The target is a DUF4430 domain-containing protein from Enterococcus, with this sequence: MKKKWLIAVSSLIMGGVLSACSTGNDKQMADTSQAGTTTTSEAQKLLVTIEIKEDGKQLVEKNIQVPVGTSVFDALKDSFEIKDDKGFITEIDGKSQDETAGKYWMYTVNGAEATVGAKDYVLNDKDTVVFELSSM

The starting binder is a nanobody, numbered sequentially along its chain: EVQLVESGGGLVQPGGSLRLSCAASGRTVSASMMGWFRQAPGQEREFVALIILYGDYEDYSDSAKGRFTISRDNAKNTVYLQMNSLKPEDTGVYFCAARVSLRPISTYWGQGTQVTVSS

All structures and binding effects here are computed predictions, not experimental findings.

## Round 1: position 57

Judged against the starting design, Y to I at position 57 weakens predicted binding. In the binder's CDR2, Y57 rests against the target's D85, F88 and T90 and hydrogen-bonds to its Q97. Isoleucine reaches only F88, suggesting that a short, branched side chain cannot cover this patch as a ring does. The starting design remains the parent, on which further changes are made.

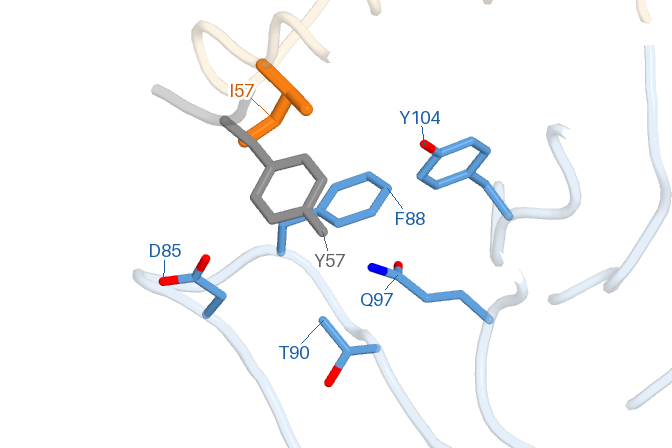
Y to I at position 57 near target F88 and Q97, with the old side chain gray, the new one orange and target residues blue. Each close-up shows one of several predicted models, with close polar atoms joined by dashes; the discussion ignores those that don't recur across predictions.

## Round 2: positions 54 and 59

Once Y to F at position 54 and D to T at position 59 are in the sequence, expected affinity is lower. Both sit in CDR2. F54 still lies along the target's T115–G117 loop but loses M106 and A114. T59 trades aspartate's hydrogen bonds to target Q97 and Y104 for one to E99. Either change could be responsible, and neither is kept.

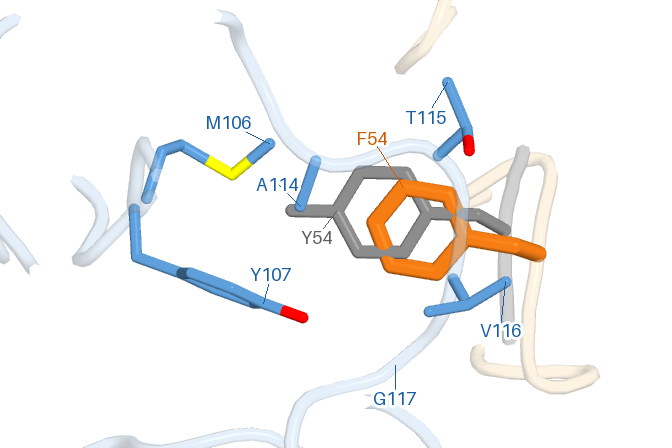
Y to F at position 54, with target M106, Y107 and A114–G117.

## Round 3: position 105

Per the model, I to P at position 105 probably leaves affinity about where it is. This CDR3 residue leans on the target's E113 as either isoleucine or proline, so that contact does not seem to need the larger side chain. The parent stays.

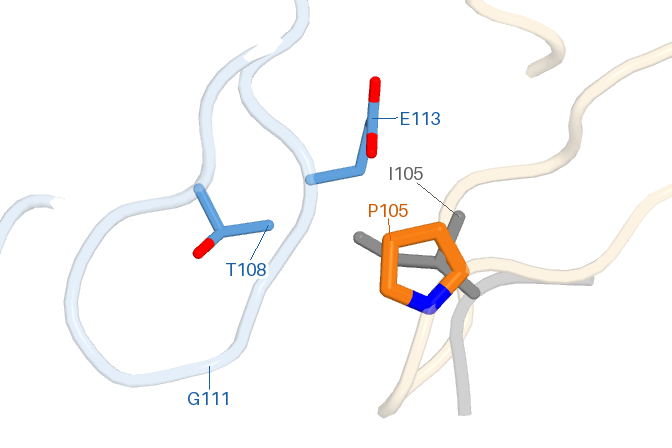
I to P at position 105 near target T108, G111 and E113, with the old binder overlaid on the new pose.

## Round 4: positions 56 and 59

D to K at position 56 plus D to N at position 59, versus the parent: the predicted advantage goes to the parent. In CDR2, D56 only grazes the target's K86, and lysine finds no lasting partner. N59 removes a negative charge near target E99, which might seem helpful, but gives up the hydrogen bond to Q97. The binder's R99 also loses its salt bridge to target E113. Both changes are dropped.

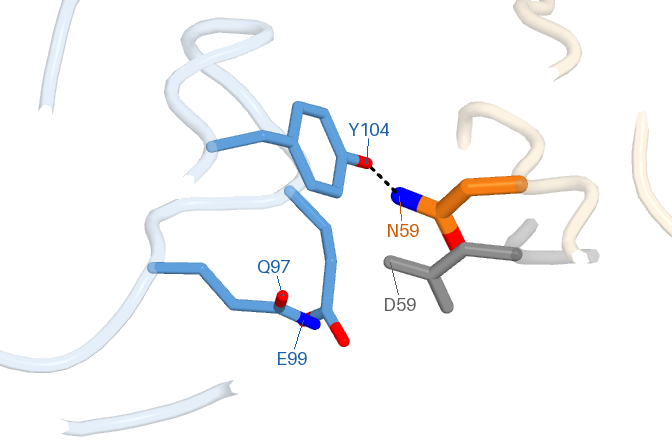
D to N at position 59, with target Q97, E99 and Y104.

## Round 5: position 99

Modelled binding with R to N at position 99 worsens sharply. From CDR3, R99 lies against the target's M106 and pairs its positive charge with E113. Asparagine touches only M136, and the binder shifts on the target. A short, neutral side chain apparently cannot span the same distance, so arginine stays.

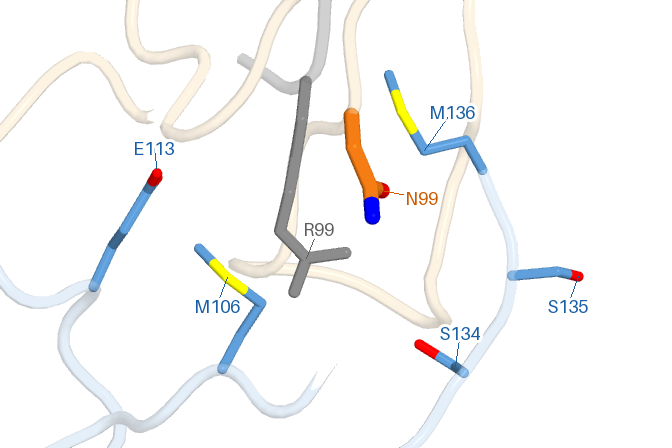
R to N at position 99, with target M106, E113 and M136.

## Round 6: positions 57 and 98

Together, Y to V at position 57 and A to L at position 98 make the binder much less potent in the prediction. V57 holds on to target F88 but loses D85, T90 and Q97, as isoleucine did. Position 98 in CDR3 merely brushes target M136 before and after. The binder also moves, and although the missing ring is a likely cause, leucine may contribute. The pair is discarded.

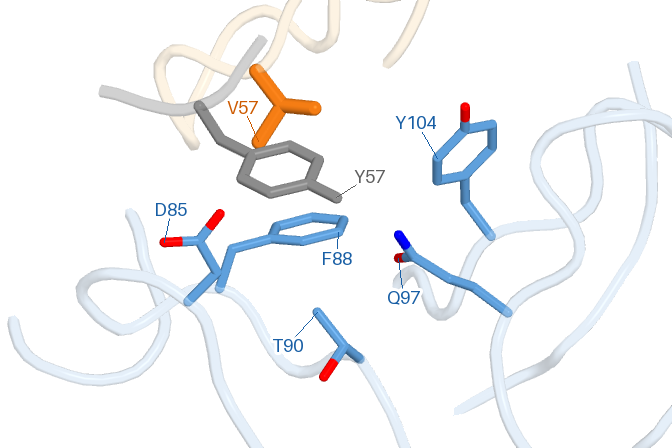
Y to V at position 57, with target D85, F88, T90 and Q97.

## Round 7: position 99

Compared with the parent, R to S at position 99 reduces predicted binding. Serine gives up the target's M106 and E113 and scarcely reaches M136. The binder's L102 picks up target A112 and E113, but its R103 comes near the like-charged target K53. Lost reach is again a plausible explanation, and the parent stands.

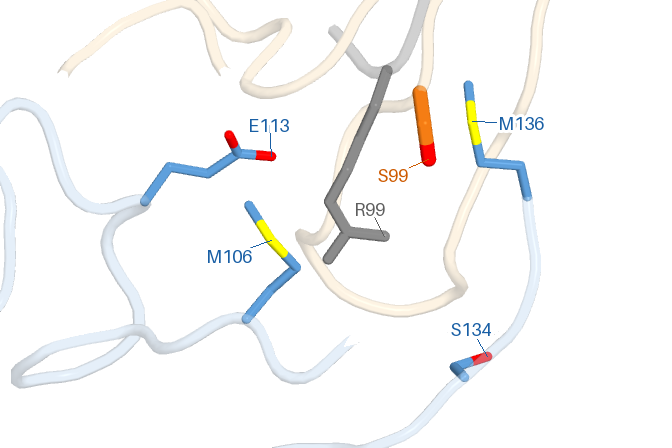
R to S at position 99, with target M106, E113 and M136.

## Round 8: positions 30 and 33

With S to N at position 30 and M to A at position 33 in place, computed affinity is higher. Both are in CDR1, where position 30 has no stable contact either way. M33 presses on the target's M106 and M136, which alanine only skims.

Meanwhile, binder F47 gains target G102, L50 gains M136, and Y57 gains Y104. Removing bulk may let these residues settle closer, though neither change is tested alone. This variant becomes the parent.

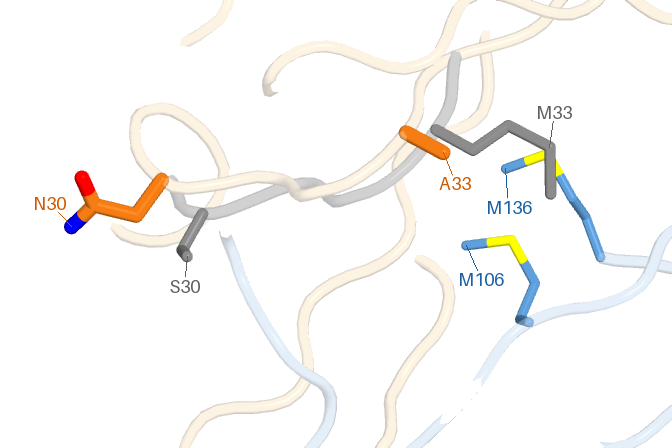
M to A at position 33 and S to N at position 30, with target M106 and M136.

## Round 9: positions 32 and 54

According to the model, S to N at position 32 with Y to V at position 54 probably lowers affinity a great deal. N32 in CDR1 keeps serine's hydrogen bond to target E113 and now touches M106. V54 retains the target's A114–V116 but falls short of G117, and binder R99 loses its salt bridge. The loop may need tyrosine's length, but the effects of the two changes cannot be separated. Neither is kept.

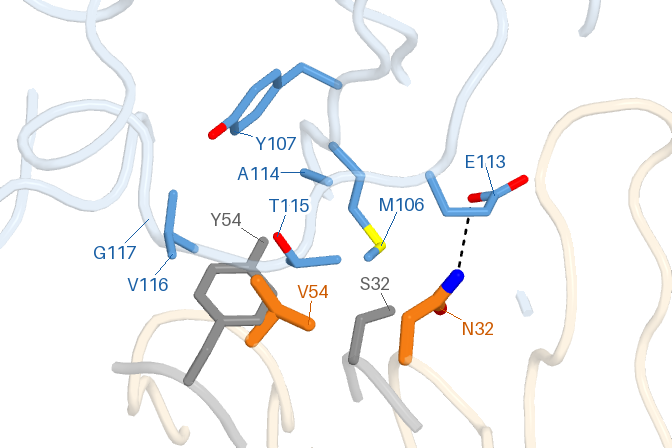
Y to V at position 54 and S to N at position 32, with target M106 and E113–G117.

## Round 10: position 57

Y to N at position 57 versus the parent: a large predicted advantage to the parent. Y57 covers the target's D85, F88 and Y104 and hydrogen-bonds to Q97. With asparagine, the model cannot place the binder reliably, so the new contacts are unknown. A small polar group seems a poor substitute for the ring, and tyrosine stays.

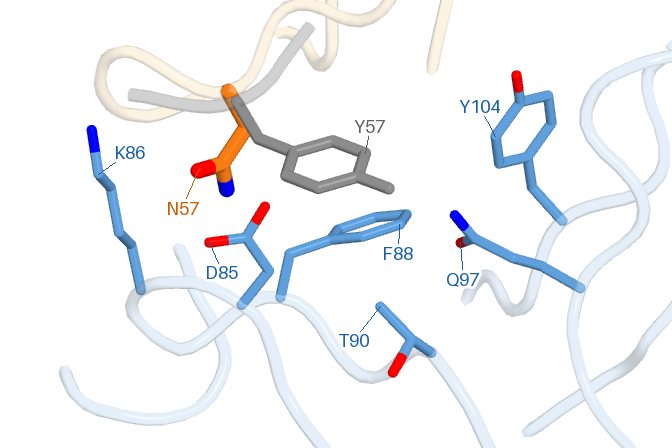
Y to N at position 57, with target D85, F88, Q97 and Y104.

## Round 11: positions 57 and 105

Predicted binding with Y to F at position 57 and I to V at position 105 roughly holds. F57 keeps the packing against target D85, F88 and Y104 but has no hydroxyl for Q97. V105 still touches target E113. Unless the changes offset each other, the ring at 57 matters more than its hydrogen bond. The parent is unchanged.

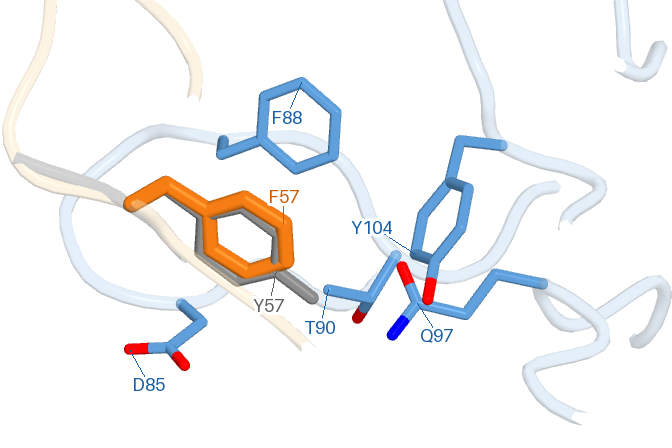
Y to F at position 57, with target D85, F88, Q97 and Y104.

## Round 12: positions 56 and 101

D to R at position 56 and S to A at position 101 leave the modelled binder about as potent as before. R56, like lysine earlier, makes no persistent contact. A101 in CDR3 stays against target E113 and adds a hydrogen bond between their backbones, while binder I105 loses touch with that residue. Serine's hydroxyl appears dispensable, but neither change is adopted.

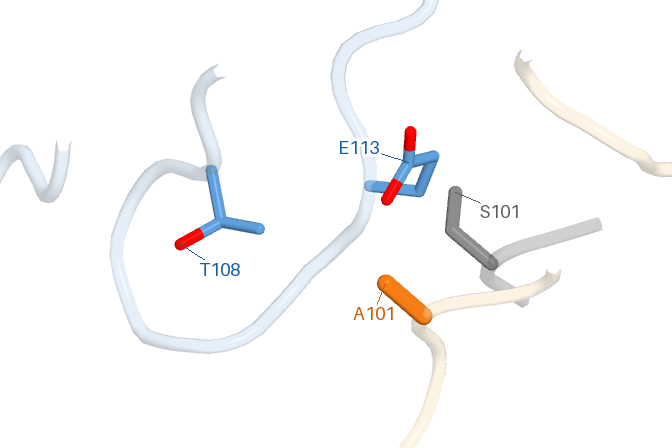
S to A at position 101, with target T108 and E113.

## Round 13: positions 59 and 99

Judged against the parent, D to V at position 59 with R to H at position 99 greatly diminishes predicted binding. V59 still touches target Y104, but its side chain cannot hydrogen-bond to that residue or Q97. H99, shorter than arginine and mostly neutral, meets M136 instead of M106 and E113. Both losses may count, and the pair is dropped.

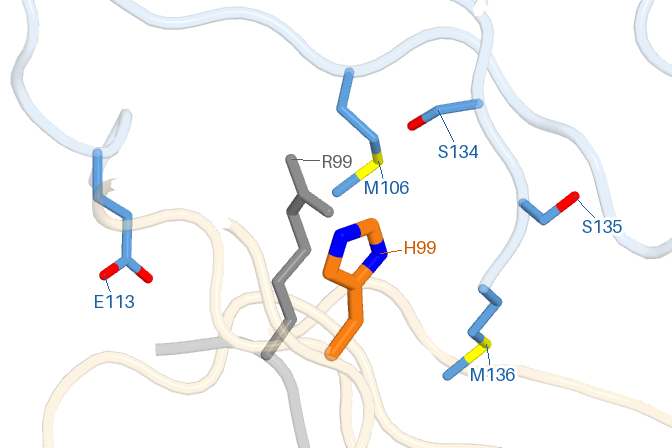
R to H at position 99, with target M106, E113 and M136.

## Round 14: position 99

Once R to A at position 99 is in the sequence, expected affinity is far lower. Alanine contacts target M136 in place of M106 and E113, and binder S101 and I105 also stop packing against E113. This suggests that arginine helps seat the surrounding CDR3 loop, and it is retained.

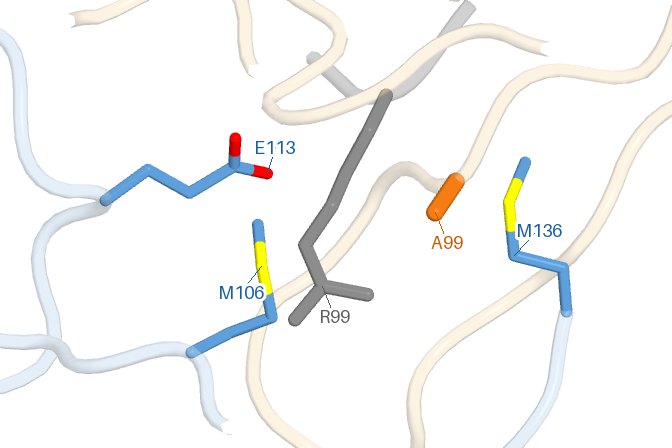
R to A at position 99, with target M106, E113 and M136.

## Round 15: position 105

Per the model, I to P at position 105 probably boosts affinity. Both residues rest on target E113, so the contacts do not explain the gain. Proline restricts the backbone and might steady CDR3. The same change was neutral in round 3, so any benefit may depend on the N30 and A33 now present. This variant is the new parent.

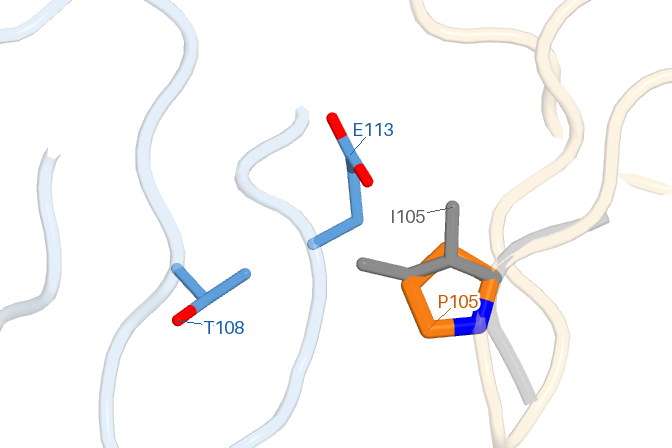
I to P at position 105, with target T108 and E113.

## Round 16: positions 55 and 101

G to D at position 55 plus S to L at position 101, versus the parent: the predicted advantage goes to the variant. In CDR2, G55 has no regular partner, whereas D55 nestles against target F88 and G117. S101 packs only against E113, while L101 also covers M106 and T108 and hydrogen-bonds to E113 through its backbone. Binder Y54 gains a hydrogen bond to the backbone of target Y107.

R99 loses its salt bridge, so that pairing is not essential here, perhaps because leucine covers the same area. The gain cannot be assigned to one change, and both are kept.

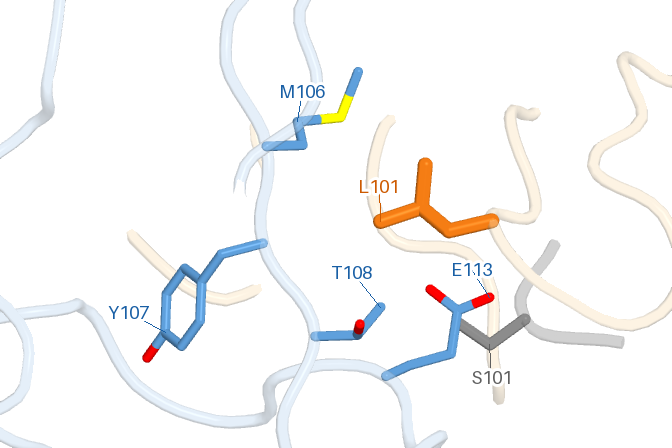
S to L at position 101 near target M106, T108 and E113, with the old binder overlaid on the new pose.

## What this target wants

The best design carries N30, A33, D55, L101 and P105. It is predicted to bind far better than the start, with a confidently modelled interface.

Its sequence is: EVQLVESGGGLVQPGGSLRLSCAASGRTVNASAMGWFRQAPGQEREFVALIILYDDYEDYSDSAKGRFTISRDNAKNTVYLQMNSLKPEDTGVYFCAARVLLRPPSTYWGQGTQVTVSS

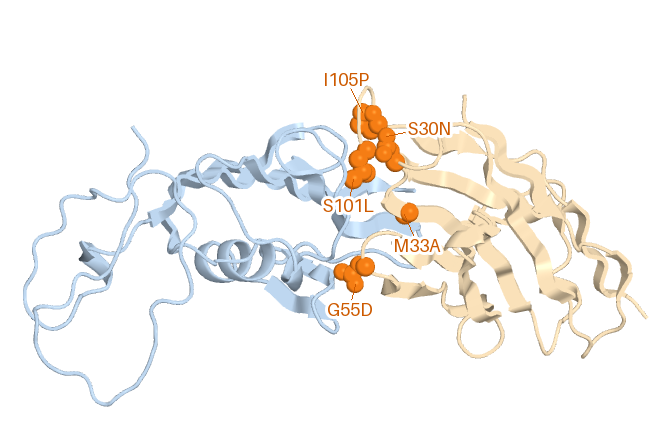
The final complex, with the target pale blue, the binder pale orange and side chains that differ from the start as orange spheres.

In CDR2, the predictions favor an aromatic ring at binder position 57, over the target's F88 and Y104. They also favor keeping Y54 along the target's A114–G117 loop and D59 hydrogen-bonded to Q97 and Y104, although those two were only replaced alongside other changes.

In CDR3, they favor arginine at 99, even though it ends up against target M136 without its salt bridge, and proline at 105 in the later background. Two pairs also help: a small A33 facing target M106 and M136, introduced with N30, and a hydrophobic L101 across M106, T108 and E113, introduced with D55.

The models argue against small or branched side chains at 57 and shorter ones at 99. They show no benefit from variants that add a positive charge at 56 or remove the negative one at 59.